Designing a minibinder against a bacterial glyoxalase

The target, a bacterial glyoxalase: MSLNAITLNVSEMEKSVHFYKDLLGFKLIYGGYHNTFSSLELSGSFINLSLREGPIMSGWGRFIIHVEDVDAMYDALKDTGVFIEDKPKNASWNERYIHLKDPDGHDLSLAKPIEY

The starting binder, 68 residues long: GPPFYEEPPVFKGFEDAAAQATFSEDGKTLYLIFMLDENGKTLVYLVDEDGNSKRLSPKEYEEFMRRV

The predicted pose of the binder on its target:
Amino acid sequence: MSLNAITLNVSEMEKSVHFYKDLLGFKLIYGGYHNTFSSLELSGSFINLSLREGPIMSGWGRFIIHVEDVDAMYDALKDTGVFIEDKPKNASWNERYIHLKDPDGHDLSLAKPIEY
Amino acid sequence: GPPFYEEPPVFKGFEDAAAQATFSEDGKTLYLIFMLDENGKTLVYLVDEDGNSKRLSPKEYEEFMRRV
């Protein structure tokens, strides 16, 4: 069984596309800043954004995006206004990570396995 | 897998979902739909292409995710 995509409900497509595309480096495959639906890809991970009216429910869970260099991502993001829970840490499950929130409060992590 | 630019369906009863994940298994599409109850607790539903749904226990959700 394989994961094709995660679809997130978002309140402002322009902000969400900026976060995933411009700040996190996802490639925009379909849609864009002013569309009601957008699809983005990074290193085999797929995220869809679906524009909704009304309150966006967050706190449903967390998804993990594997990146080449967590510390480099942190340095690029730390002064951009993105919510970052803490500086990079090593997890007990042998990954280096940071925890973020997107513009609607959806939780995500940028992570890289620690090699032995 | 399905076209990435095609918006997934909004299933009856899940219009207020927080998020959903789309999976492929043996040429079939499966969805996990993440709902929140009135206390902010996450409820997870497994939904097939026809909209047949089952609420997953935490153990069943962990078992499902082990297959991914």

The binder's first strand pairs with the target backbone between S2 and T7. Around this pairing, a binder loop crosses target Y30, F37 and R52, the binder's sheet meets target M57 and W60, and its helix reaches target M1. All structures and outcomes here come from computation, not experiment. Mutations are always in the binder, and each round is compared with the parent, the best design so far.

Problem 1. So if I introduce S24->T in the first strand, does predicted binding go down?

Solution. No, it holds about steady, and the parent stays. Both residues pair with the backbone of target S2 and hydrogen-bond to target N4. Threonine keeps the hydroxyl, and its extra methyl apparently adds little.

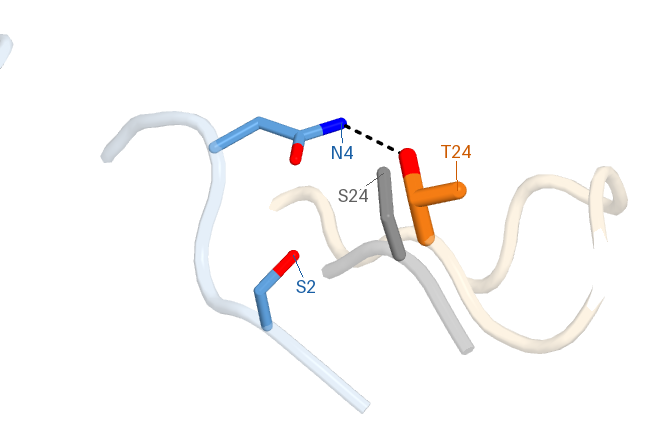
S24->T beside target S2 and N4, with the old side chain gray, the new one orange and target residues blue. Here and below, any dashes link polar atoms that lie close in one sampled model; the description keeps to bonds found in a majority of the models.

Problem 2. Does F4->P + E7->K, in the N-terminal loop, sacrifice binding strength?

Solution. No, predicted strength improves, and this becomes the parent. Proline still rests on target F46 but loses a backbone hydrogen bond to target S39. Lysine stays against target F37, giving up glutamate's hydrogen bond to target S50 and salt bridge with target R52. Binder Y5 also leaves target Y30. These losses do not explain the gain; perhaps proline stiffens the loop usefully.

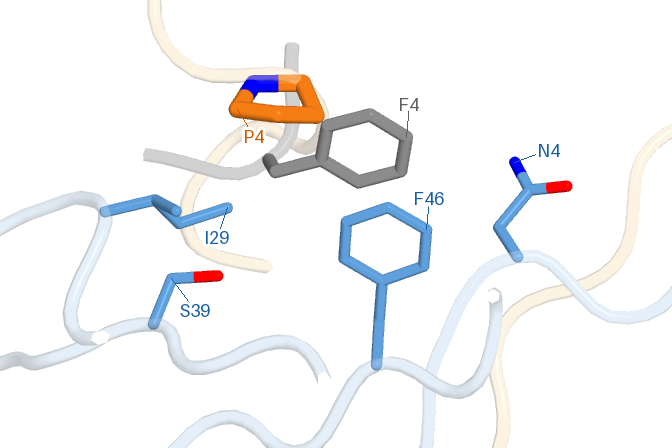
F4->P with target N4, I29, S39 and F46.

Problem 3. Could you say whether K7->A + L36->F + T42->V + V68->L is favourable for binding?

Solution. It is predicted to be neutral, so we keep the parent. Alanine still touches target F37. In the sheet, F36 adds target S58 and G59 to its contacts, while V42, lacking a hydroxyl, loses the hydrogen bond to the backbone of target W60. Terminal L68 extends from target M1 to S2 and L3, as binder R67 leaves that methionine. Gains and losses may cancel.

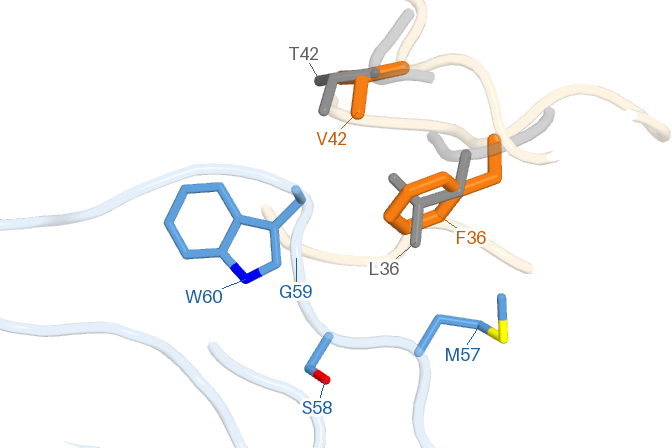
L36->F + T42->V with target M57, S58, G59 and W60.

Problem 4. Does the loop mutation P8->L favour or disfavour binding?

Solution. It strongly disfavours predicted binding and is dropped. Proline lies against target T7 and F37, whereas leucine keeps only T7, although binder Y5 regains target Y30. The compact ring probably supplies both a close fit and a restrained backbone.

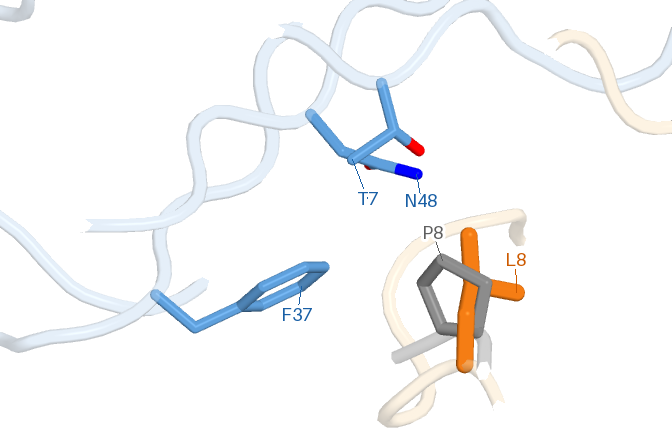
P8->L with target T7, F37 and N48.

Problem 5. Is binding lost with E15->Q + D16->G, in the loop before the first strand?

Solution. Yes, predicted binding declines sharply, and the parent stands. Binder E15 had a backbone hydrogen bond to target R52, and D16 grazed target R52 and M57. The variant cannot be placed reliably. Removing two negative charges near an arginine may hurt, as may glycine's flexibility.

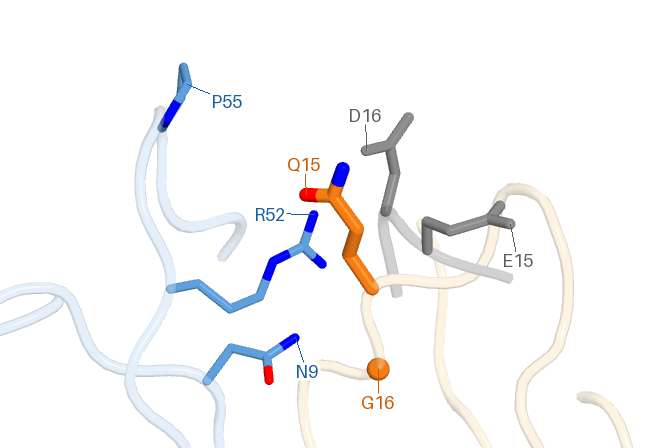
E15->Q + D16->G laid onto the parent's pose, with target N9, R52 and P55.

Problem 6. Would K7->E, restoring the original loop residue, be considered affinity-maturing?

Solution. Yes, predicted affinity matures, giving a new parent. Both side chains simply lean on target F37, so contacts do not explain it, though a negative charge plausibly suits nearby target R52. This parent differs from the start only by F4->P, so we can now credit proline for the gain in round 2.

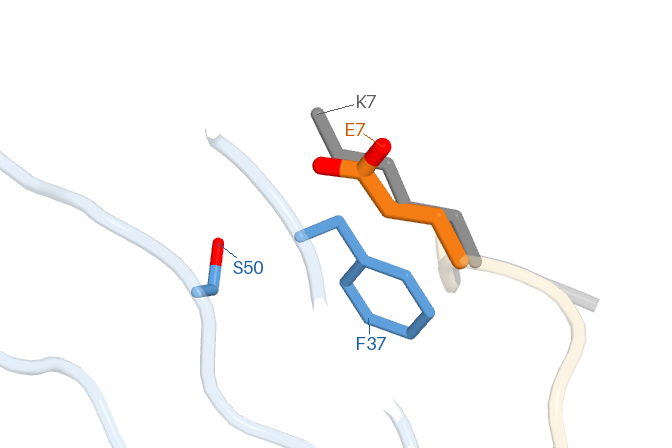
K7->E with target F37 and S50.

Problem 7. If I introduce P4->I + F64->L, in the loop and helix respectively, does binding go down?

Solution. Yes, it drops steeply in the prediction, and neither is kept. In this parent, P4 touches target N4 and F46 and makes a backbone hydrogen bond to target N48; isoleucine retains only F46. L64 still meets target M1, and binder E7 gains a hydrogen bond to target S50. Either the altered loop or the smaller helix residue could be responsible.

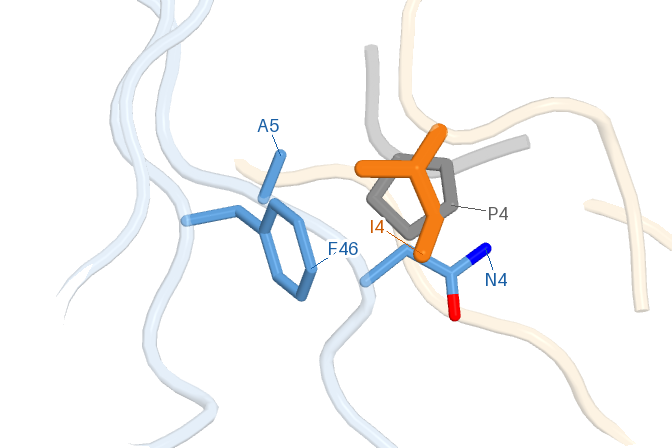
P4->I with target N4, A5 and F46.

Problem 8. Does P2->A + L30->E, near the N-terminus and in the second strand, sacrifice binding strength?

Solution. Yes, much predicted strength is sacrificed, so the parent remains. Position 2 loses its backbone hydrogen bond to target N4. Position 30 only brushes target M1 either way, while binder E25 gains a hydrogen bond to that residue's backbone. A looser terminus, or a charge replacing a hydrophobic strand residue, might account for the loss.

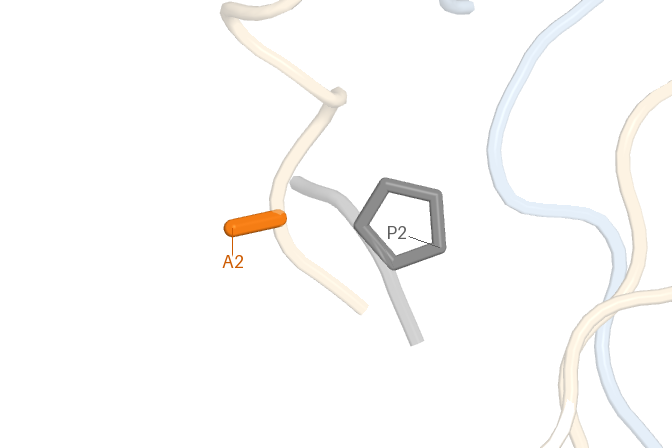
P2->A, with the old binder laid onto the new pose and no target residue close enough to draw.

Problem 9. Could you say whether the loop mutation Y5->T is favourable for binding?

Solution. No, it is predicted to be unfavourable and is set aside. Tyrosine lies against target I29 in this parent, while threonine meets target Y30 instead. In this version of the loop, the small side chain may not replace the surface that the ring provides.

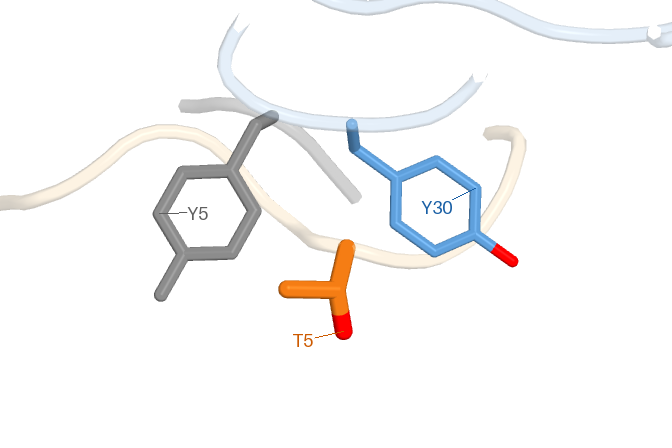
Y5->T near target Y30, with the old binder laid onto the new pose.

Problem 10. Does R55->Q, in the fourth strand, favour or disfavour binding?

Solution. It disfavours computed binding, and arginine stays. Neither residue touches the target consistently, so the contacts offer no explanation.

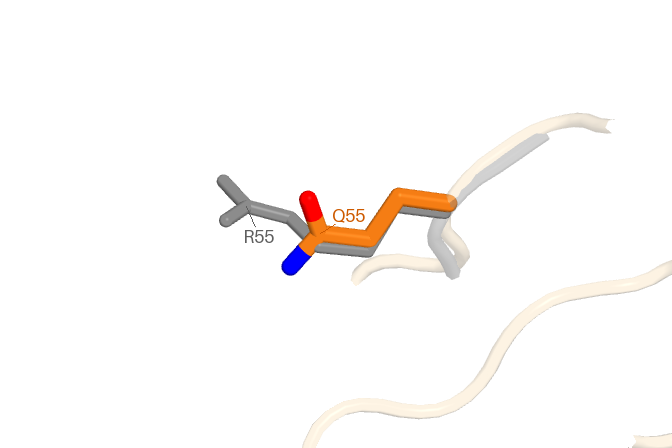
R55->Q, with no target residue near enough to draw.

Problem 11. Is binding lost with P4->M + Y5->T + A17->Q + S24->T?

Solution. No, predicted binding is gained, and all four pass into the new parent. Methionine gives up proline's contacts and only skims target Y30, F37 and S39. Position 5 moves from target I29 to Y30, Q17 keeps the backbone hydrogen bond to target N9, and T24 preserves serine's bonds. Meanwhile binder E7 recovers its hydrogen bond to target S50 and salt bridge with target R52, suggesting a better-seated loop. No single mutation can take the credit. Notice that Y5->T hurt when alone, so its cost either depends on its neighbours or is outweighed here.

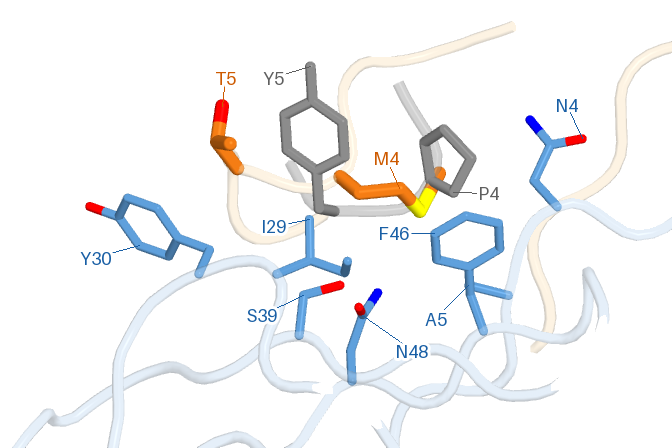
P4->M + Y5->T with target N4, A5, I29, Y30, S39, F46 and N48.

Problem 12. Would R55->Q be affinity-maturing on this new parent?

Solution. No, modelled affinity stays essentially flat, and the parent is unchanged. Again neither residue has a lasting target contact. The earlier penalty does not recur, so we should not read it as a general need for arginine.

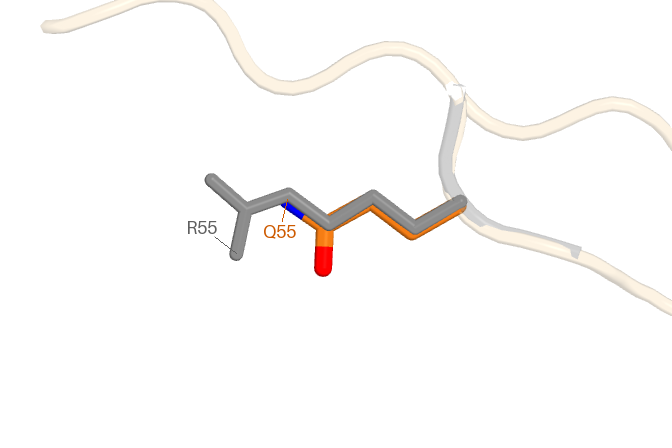
R55->Q, with no target residue within drawing distance.

Problem 13. So if I introduce A18->E in the first strand, does binding go down?

Solution. Yes, predicted binding falls a long way, and we keep alanine. Its methyl nestles against target M57 and W60, whereas the variant has no dependable bound arrangement. A longer, charged side chain probably fits poorly against these hydrophobic residues and is costly to strip of water.

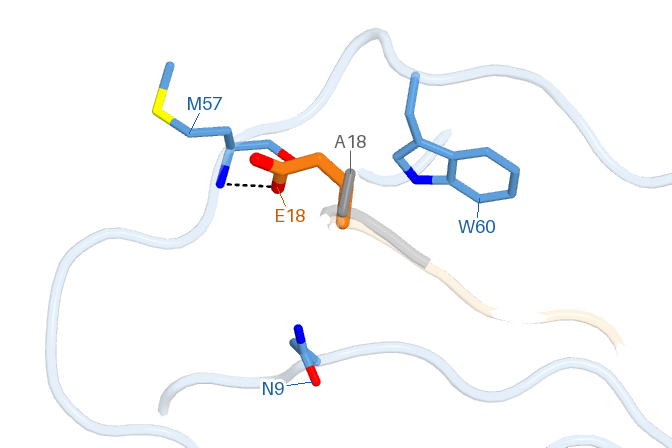
A18->E with target N9, M57 and W60.

Problem 14. Does E6->Q + P8->L + F23->H + V68->W sacrifice binding strength?

Solution. Yes, the predicted loss is large, and the set is discarded. In the parent, strand residue F23 covers target M1, S2 and L3, P8 meets target T7 and F37, and E6 and V68 make only glancing contact. The variant's placement is uncertain. P8->L was already damaging alone, and a more polar histidine or a bulky tryptophan could add to that.

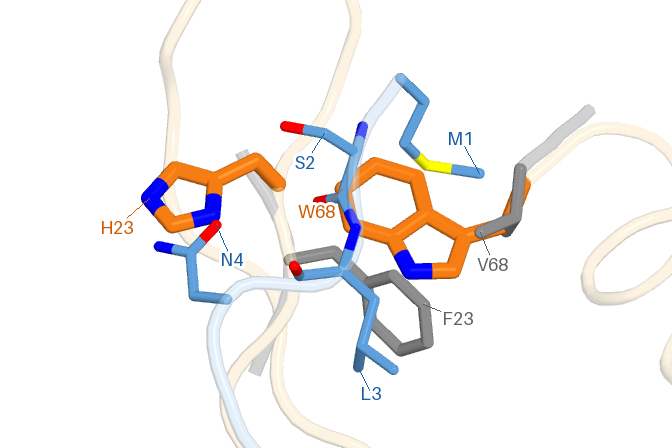
F23->H + V68->W laid onto the parent's pose, with target M1, S2, L3 and N4.

Problem 15. Could you say whether E62->D, in the helix, is favourable for binding?

Solution. It is neither favourable nor harmful in the prediction, so the parent stays. The side chain shortens but keeps its charge, and neither version engages the target steadily.

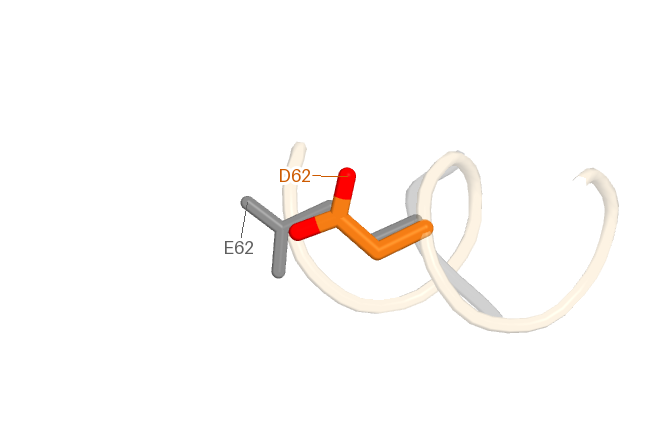
E62->D, with no target residue close enough to show.

Problem 16. Does E6->F + E7->Y + T22->F + T42->K favour or disfavour binding?

Solution. It heavily disfavours predicted binding, leaves no trustworthy pose and is rejected. Binder E6 only grazed target F37, but tyrosine cannot reproduce E7's salt bridge with target R52. In the sheet, T22 paired with target N4 and A5, and T42 both touched and hydrogen-bonded to target W60. Larger residues could disturb any of these regions, and we cannot apportion the blame.

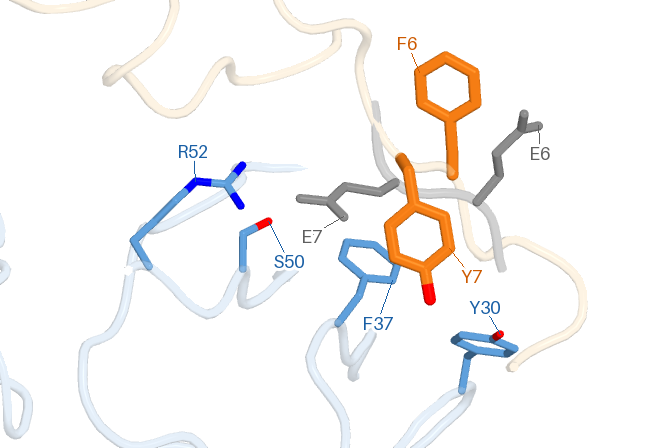
E6->F + E7->Y laid onto the parent's pose, with target Y30, F37, S50 and R52.

Problem 17. Is binding lost with Q20->H + A21->W, midway along the first strand?

Solution. Yes, computed binding declines severely, and the parent holds. Binder Q20 paired with the backbone of target T7, while A21 lightly touched target L3, A5 and I6. No convincing complex emerges for the variant. Tryptophan may crowd the paired strands, although histidine's part is not tested separately.

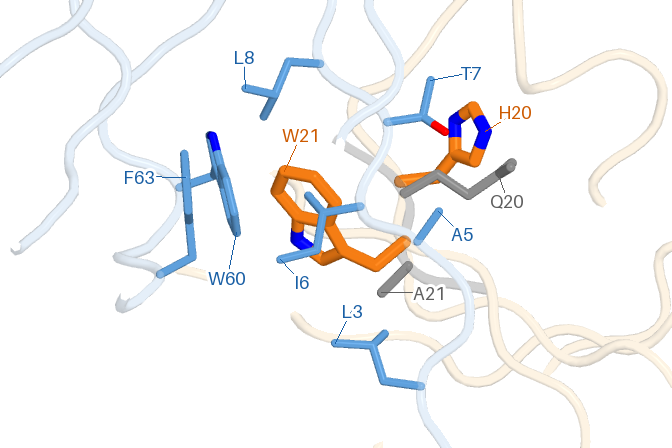
Q20->H + A21->W laid onto the parent's pose, with target L3, A5, I6, T7, L8, W60 and F63.

Problem 18. Would T22->K, in the same strand, be considered affinity-maturing?

Solution. No, it erodes predicted affinity and is not kept. Lysine retains both the backbone pairing with target N4 and A5 and the packing against that asparagine, so contacts do not explain the loss. Threonine's branched side chain may simply support a strand better.

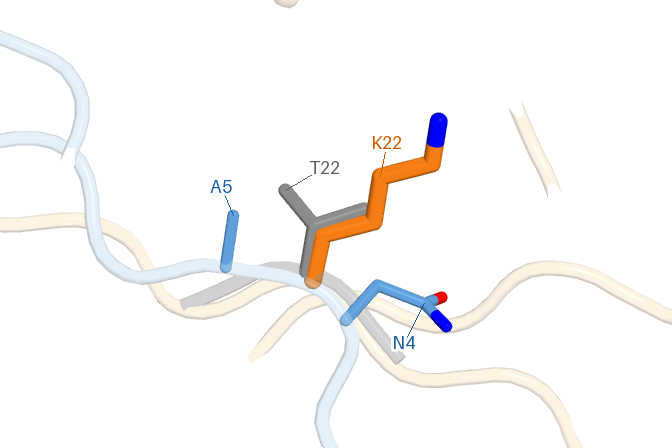
T22->K with target N4 and A5.

The best design overall comes from round 11. It carries F4->M + Y5->T + A17->Q + S24->T relative to the start, is predicted to bind far better, and has a confidently modelled interface.

Its sequence: GPPMTEEPPVFKGFEDQAAQATFTEDGKTLYLIFMLDENGKTLVYLVDEDGNSKRLSPKEYEEFMRRV

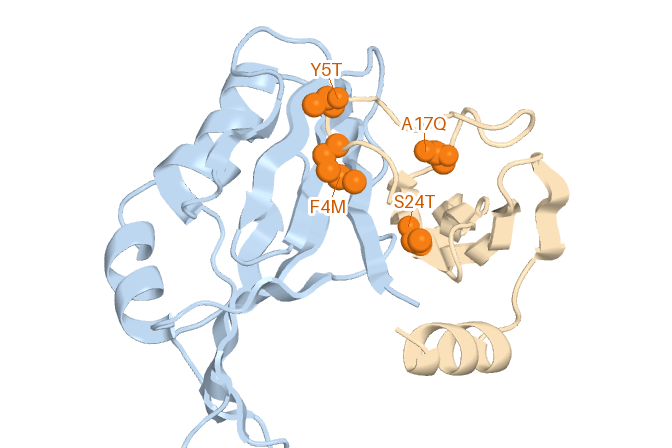
The whole final complex, with the target pale blue, the binder pale orange and side chains that differ from the start as orange spheres.

What, then, does this target want? The predictions favour a binder strand whose positions 20, 22 and 24 pair with the backbone of target T7, A5, N4 and S2. Threonine is preferred to lysine at 22, and either serine or threonine serves at 24. Around target M57 and W60, they favour small A18 and A19, supported by hydrophobic F34 and L36 and by T42. Binder F23 covers the target's first three residues, with E25, F64 and R67 also meeting target M1.

In the binder loop, the predictions favour proline at 8 against target T7 and F37, and glutamate at 7 near target S50 and R52. Positions 4 and 5 are best judged together: proline helps at 4 beside Y5, while the best design pairs methionine with threonine. The predictions argue most directly against glutamate at 18 and leucine at 8. On the less specific evidence of combined mutations, they also discourage bulky aromatics at 21 and 22 and the removal of the acidic pair at 15 and 16.